An arginine sits between two prolines, a short step from each, on a loop of our target, a DUF6916 domain-containing protein from Chloroflexota. That loop and the neighbouring strands form the site for an antibody Fv. Nothing here has been tested at the bench: all structures and effects on binding are computed.

Target sequence: MLDKMTKDSFEPYVNQIFNLDLDGQGLVPLQLTSVVSHPAYSGYQRAAPEGATLRQEGFTLTFRGPTRPALPQRMYNLAHESIGKLDMIFLVPVGEDGHGRIYEAVFN

Starting design: VH: EVQLVQSGAEVKKPGSSVKVSCKASGGNFRLFEISWVRQAPGQGLEWMGGYNPLRGTTNYAQKFQGRVTITADESTSTAYMELSSLRSEDTAVYYCARSIVLEDEEDEDDLTPLYYWGQGTLVTVSS VL: DIQMTQSPSSLSASVGDRVTITCRASQSISRALNWYQQKPGKAPKLLIYDADWLYSGVPSRFSGSGSGTDFTLTISSLQPEDFATYYCQQDNNYPFTFGQGTKLEIK

The two are predicted to dock like this:
């Protein structure tokens, strides 16, 4: 599911709404504001040097959500109109601005 | 899906009381704050009070303090609003509505909009 | 109690028009402002919450803006099904007060 996704899987949908399902109680909209890649690790103690890479390029999704509710750090199920279901997304609250709360989901 | 079903219309005499029920289905009853909102004929919406099942607490608008009682029965997922000493100006449609309460240490962070509304209960107060 | 004042009380507009409804709070409510739509004989339904967050299933022609005391609901291209009364409501402090409503009529 998510293990095959890359930065390019999300980049077309920056500024679009992903709906977070609060355990069947209601939906909280999250706007995807950025997708930023990480450098791949230069691992020298990894077990698969024979043409296999243990680490793909990572990336971070940044979301802006409403000031309320304040979502605690945990796994959530999200959905996007075009992408479909995005289950078990680990969201980390990282701040707040005058327009809402900021969350990150890191993919390594 | 979350649904709220309210009890049927009532006709009451001045000075009496009315008790309106609001049965919830879907979701976890403890994770919803139940609000009561009324609307007199041709008038706007008026928030009367709310019940937070997680904390077991109630809040009432000052206008209704002393006349309104909001209770709930978690075993039946039903909230109740009782309004006493009825007057003709209490003729209105009474709505129950639900917001979502998140489990954490601070109640104020759980304040959310009224996502789900019951169908309304007409209460008519006339001699 | 926080008083919520809507303007205008009523308006008429044609299909395709841009419509703007304002809501003013008697004190700062930060972003704790919700918008509801109510059609005759029906319960209200949530359109927008936390000032500018569109609720799921609400058409994108609806938008909200504002913070502090002054808030706006905009319908960018009015449709026949948008005939309704619109209410703002603050949920910053108990009691969660509503504006008096704005009745929108389609010409």

Numbering runs sequentially along each chain and follows no antibody scheme. Binder residues carry VH or VL, and unprefixed residues belong to the target.

At the start, the arginine, R68, forms a salt bridge with VL D91. VL Y49, VL D50 and VL W53 gather around P66, while VH I100 and VH L102 lie against L22, and the first VH loop meets Q25. Each mutant is made from the reference, the best design so far, and judged against it.

VH F32->E together with VL Y49->A is predicted to impair binding severely. In the reference, VH F32 rests on Q25, and the ring of VL Y49, a framework residue, lies against P29 and P66. The mutant cannot be placed reliably, so we can only reason from what it removes. Aromatic rings pair well with prolines, which alanine is too small to cover, but either change could be responsible.

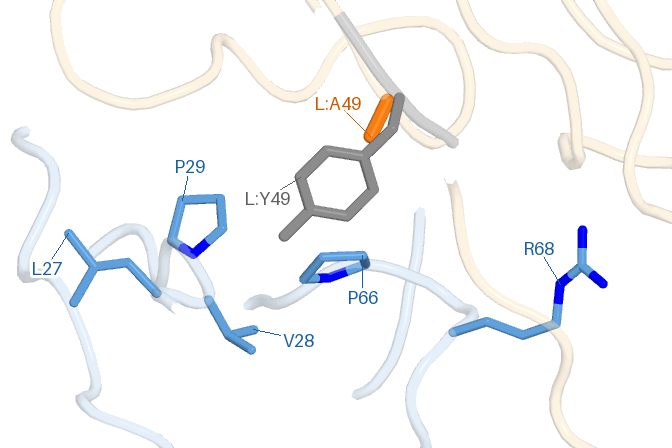
VL Y49->A is laid onto the earlier pose, with the old side chain gray, the new one orange, and target residues including P29 and P66 blue. Each close-up shows one of several predicted models, with close polar atoms joined by dashes; the description keeps to bonds found in a majority of the models.

If we introduce VH L102->G and VH D104->E, we can expect looser binding. VH L102 touches L22 and P69, whereas VH D104 has no lasting partner. The new arrangement is uncertain, but glycine removes a hydrophobic side chain and makes the loop more flexible, both plausible costs.

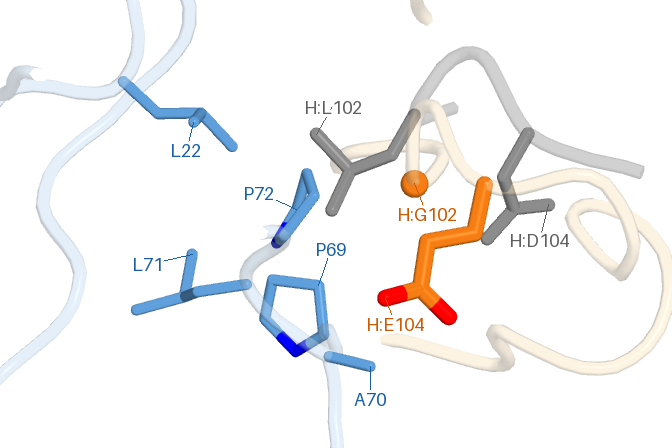
VH L102->G and VH D104->E are shown near L22, P69 and P72.

Were the binder to take on VH L111->G and VL S56->I, predicted binding would stay about the same. VH 111 only grazes R68 before and after, and VL I56 lies on L27 as the serine does. VL W53 gains a hydrogen bond to the H99 backbone, with no evident net benefit. Neither change is kept.

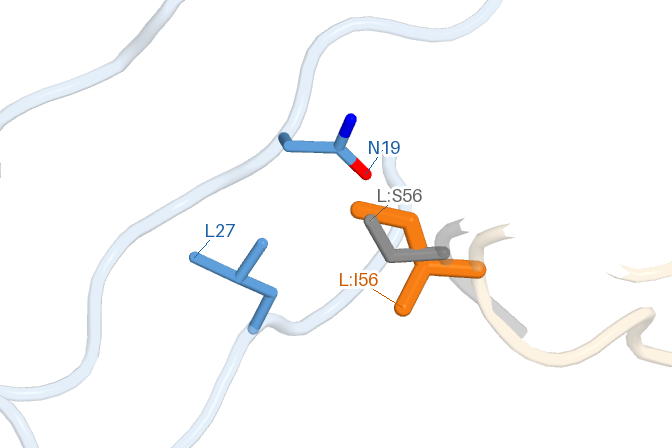
VL S56->I is shown with N19 and L27.

VH L111->R with VL S56->G probably impairs binding, as modelled. No dependable structure shows what becomes of their light touch on R68 and their contact with L27, respectively. Glycine may give up the L27 contact, or arginine may fit poorly beside R68, and this pair cannot separate the two.

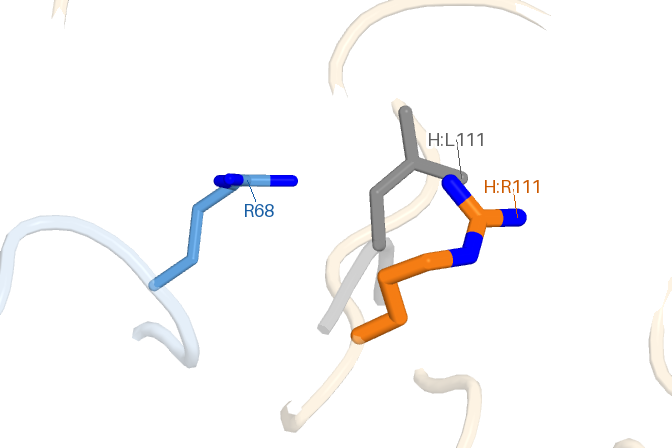
VH L111->R is shown beside R68.

If we introduce VH D109->V and VL W53->H, the prediction is much looser binding. VH D109 only brushes A70 and R101, but VL W53 spreads across P29, R64, G65 and P66. The mutant's position is unresolved. A smaller, more polar histidine may suit that patch poorly, and valine also removes a negative charge near R101.

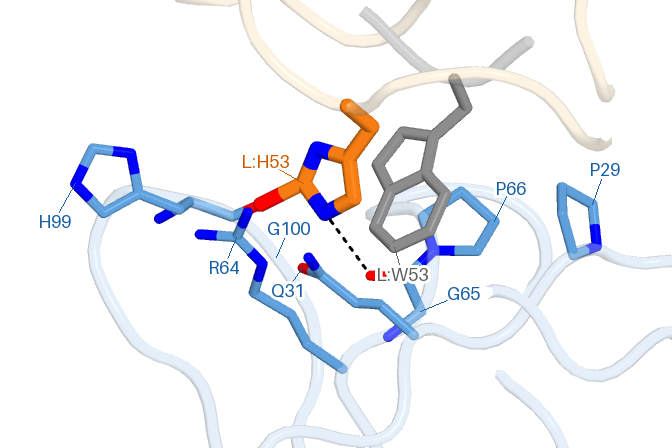
VL W53->H is shown with P29, R64, G65 and P66.

Were the binder to take on VL R31->Q and VL S56->D, the computed result would be a large loss of binding. VL R31 lies against H99 and hydrogen-bonds to its backbone, while VL S56 meets L27. The new contacts are unknown, but glutamine may fall short of H99, and aspartate would bring a charge up to a hydrophobic leucine.

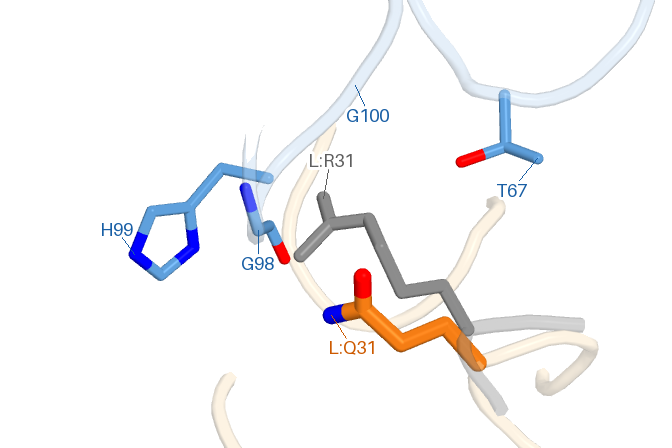
VL R31->Q is shown near T67, G98 and H99.

VL S56->R with VL N92->D is expected to impair binding. The original residues touch L27 and skim R68, respectively. An aspartate near R68 sounds attractive, yet the mutant gives no trustworthy structure in which to look for a salt bridge. A charged side chain beside L27 may again be part of the cost.

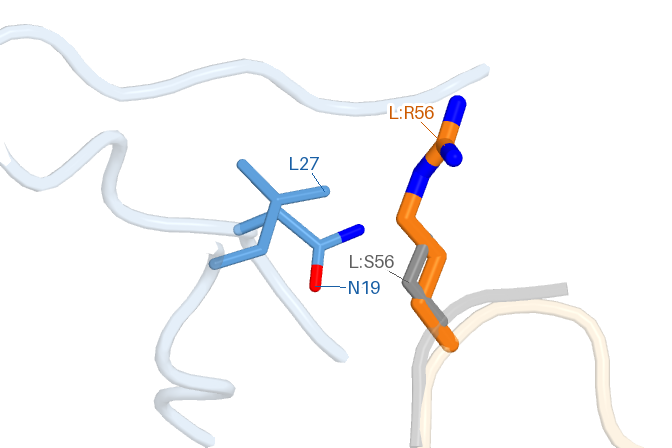
VL S56->R is shown with N19 and L27.

If we introduce VL D50->V and VL D91->P, we see far looser binding in the model. VL D50 rests on P66 and T67 and hydrogen-bonds to the side chain and backbone of T67. VL D91 holds R68 through a salt bridge and a backbone hydrogen bond. Although the mutant has no clear placement, neither new side chain can supply such polar interactions, which likely explains the loss.

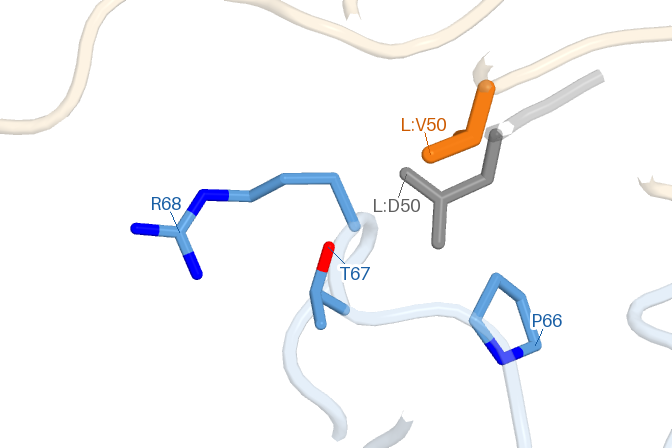
VL D50->V is shown against P66, T67 and R68.

Were the binder to take on VL Y49->G and VL D91->W, predicted binding would fall sharply. Glycine removes the ring from P29 and P66, and tryptophan puts uncharged bulk where an acid pairs with R68. Either could be disruptive, and the complex is too uncertain to say which. The starting design remains the reference.

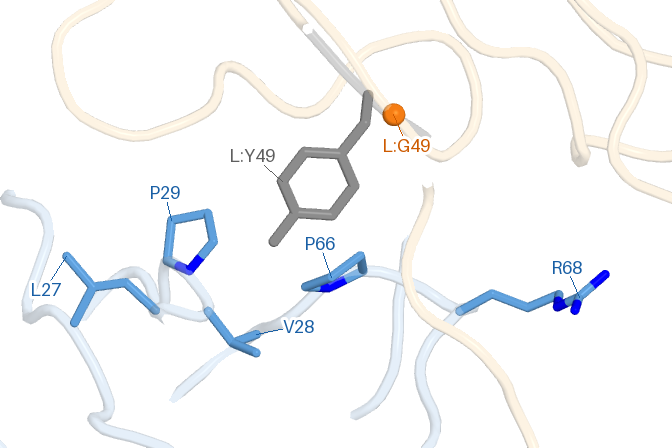
VL Y49->G is shown with V28, P29, P66 and R68.

VH E105->V with VH L111->K is predicted to improve binding. The glutamate has no settled contact, whereas valine nestles against A70 and P72, a nonpolar surface that suits it. Lysine lies against R68, which leucine only grazes, so a positive charge at VH 111 can be tolerated.

The unchanged VH D109 now touches A70, forms a backbone-to-backbone hydrogen bond with it, and makes a salt bridge with R101. This closer fit of the third VH loop seems to outweigh losing the VH L31 contact with Q25 and the VL R31 hydrogen bond to H99. Both changes enter the reference.

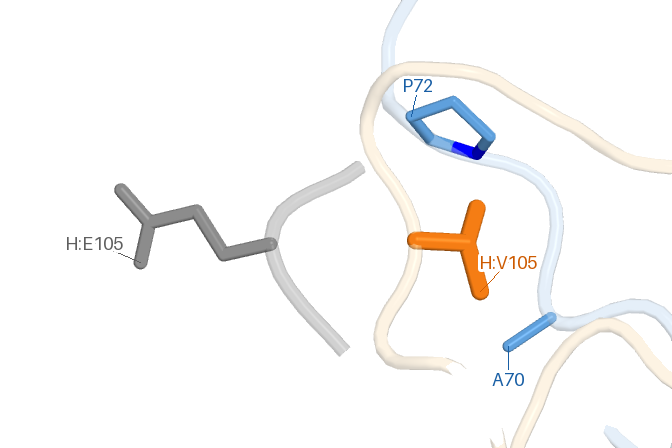
VH E105->V is shown near A70 and P72, with the old binder laid onto the new pose.

If we introduce VH I100->L and VL N92->P, we should expect looser binding. Isoleucine reaches L22, Q25 and G26, but leucine keeps only Q25. VL 92 still just skims R68. Backbone hydrogen bonds from VL D91 to R68 and from VH N28 to Q25 disappear, as does a VH D104 contact with P72, although VH L31 returns to Q25. Proline may distort the backbone next to VL D91, and leucine's different branching may contribute.

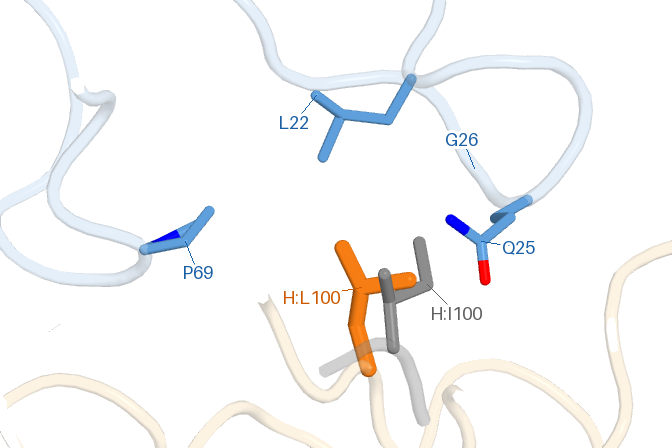
VH I100->L is shown with L22, Q25 and G26.

Were the binder to take on VH L31->R and VL D50->E, the modelled result would be a loss of binding. Arginine meets Q25 more fully than leucine and pairs with D23, but also approaches the positive R74. Glutamate keeps the aspartate's contacts and adds a hydrogen bond to the R68 backbone, while VH V105 leaves P72. Repulsion and lost packing may offset the gains, though the contacts give no clear explanation.

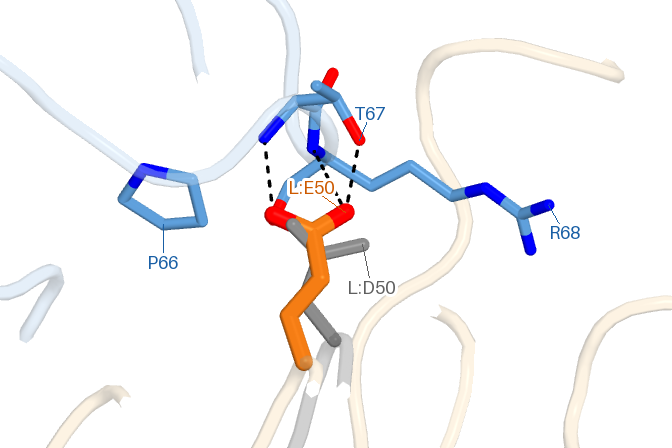
VL D50->E is shown against P66, T67 and R68.

VH I100->V with VH Y115->D probably improves binding, according to the prediction. Locally this looks like a retreat: valine retains only Q25, and aspartate gives up the tyrosine's hydrogen bond to the L27 backbone. VH F32 also leaves Q25. However, VH D109 shifts its packing from A70 to R68, forming a salt bridge there, and VL R31 regains its hydrogen bond to H99. The benefit may therefore be indirect. This mutant becomes the reference.

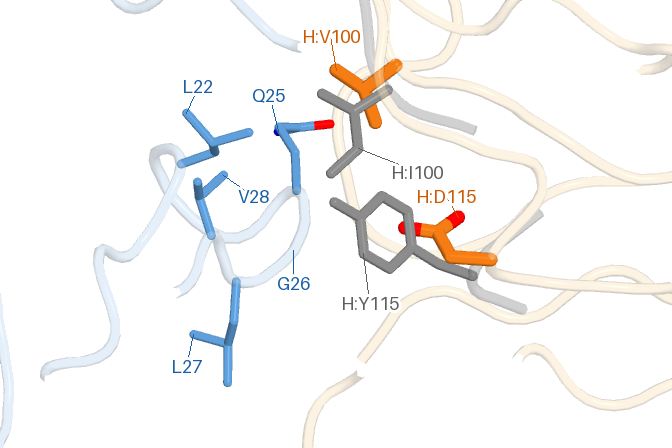
VH I100->V and VH Y115->D are shown with L22, Q25, G26 and L27.

If we introduce VH L102->F and VL D91->N, computed binding becomes much looser. Phenylalanine touches L22 and P69 as leucine does. Asparagine still hydrogen-bonds to R68 but, being neutral, cannot keep the salt bridge. VH D109 loses R68 too, and VH V105 leaves A70. A new VH D104 salt bridge with R74 does not compensate, nor does packing by VH D109 on A70 and VH K111 on R68. Stripping R68 of its acidic partners is a plausible cause, though the bulkier ring may share the blame.

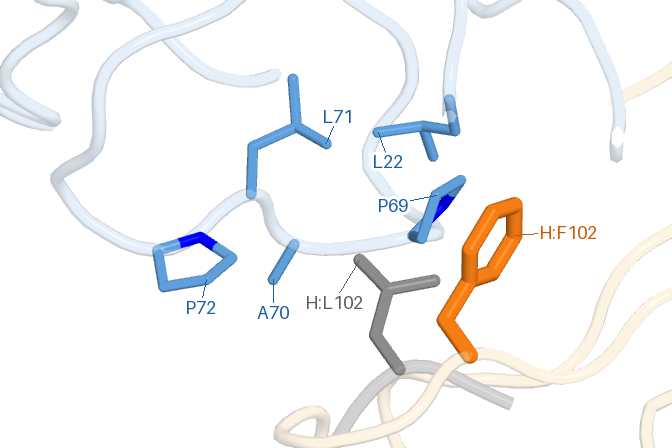
VH L102->F is shown near L22, P69 and A70.

Were the binder to take on VH L102->M and VL W53->L, the expected result would be an improvement in binding. Flexible, hydrophobic methionine preserves the contacts with L22 and P69. VL L53 still covers P29, G65 and P66, but lets go of Q31, R64 and the H99 backbone. VL D52 now forms a salt bridge with R64, perhaps because the smaller side chain makes room. VL R31 comes close to that same positive charge and loses a hydrogen bond to G98, apparently tolerable costs. Both changes are carried forward.

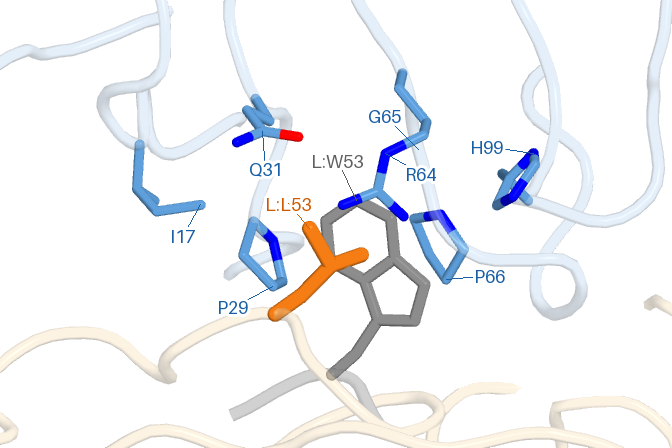
VL W53->L is shown with P29, R64, G65 and P66.

VH D110->N with VL L53->W is predicted to impair binding. VH 110 only brushes P69 in either form. Tryptophan recovers Q31, R64 and its hydrogen bond to H99, and VL R31 moves away from R64 and bonds to G98 again, but the VL D52 salt bridge disappears. That bridge may be worth more than the ring's wider reach, although VL 53 never changes alone. The reference stands.

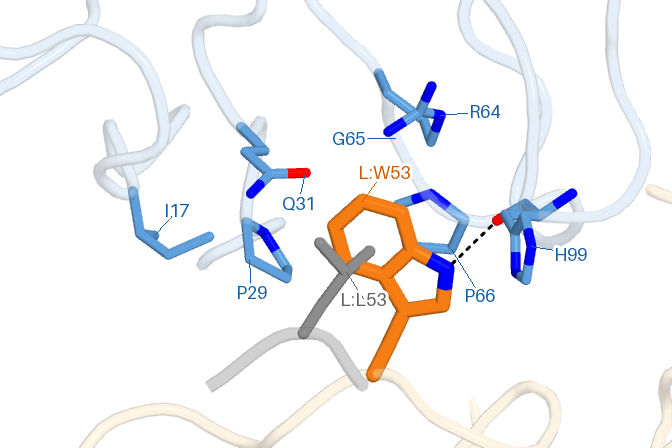
VL L53->W is shown with P29, Q31, R64 and H99.

The best design overall carries VH I100->V, VH L102->M, VH E105->V, VH L111->K, VH Y115->D and VL W53->L. It is predicted to bind far better than the start, and its interface is modelled with confidence.

Final design: VH: EVQLVQSGAEVKKPGSSVKVSCKASGGNFRLFEISWVRQAPGQGLEWMGGYNPLRGTTNYAQKFQGRVTITADESTSTAYMELSSLRSEDTAVYYCARSVVMEDVEDEDDKTPLDYWGQGTLVTVSS VL: DIQMTQSPSSLSASVGDRVTITCRASQSISRALNWYQQKPGKAPKLLIYDADLLYSGVPSRFSGSGSGTDFTLTISSLQPEDFATYYCQQDNNYPFTFGQGTKLEIK

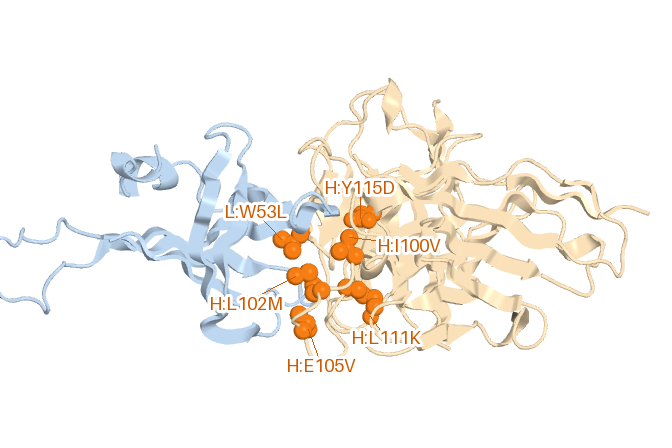
The whole final complex shows the target in pale blue and the binder in pale orange, with side chains that differ from the start as orange spheres.

Because the changes come in pairs, preferences at single positions remain inferences. The predictions favor acids facing the target's arginines: VH D109 at R68 and R101, and VL D52 at R64. They also favor keeping VL D50 by T67 and VL D91 by R68, although the latter holds R68 only through a backbone hydrogen bond in the final model.

Around these polar anchors, they favor nonpolar cover for the prolines: an aromatic ring at VL 49 and leucine at VL 53 over P29 and P66, methionine or leucine at VH 102 against L22 and P69, and valine at VH 105 on A70 and P72. A compact, beta-branched residue at VH 100 suits L22 and Q25. The changes to avoid are those that strip these side chains away, neutralize the acids around R68, or put a charge at VL 56 beside L27. Extra bulk and extra contacts do not by themselves bring better predicted binding.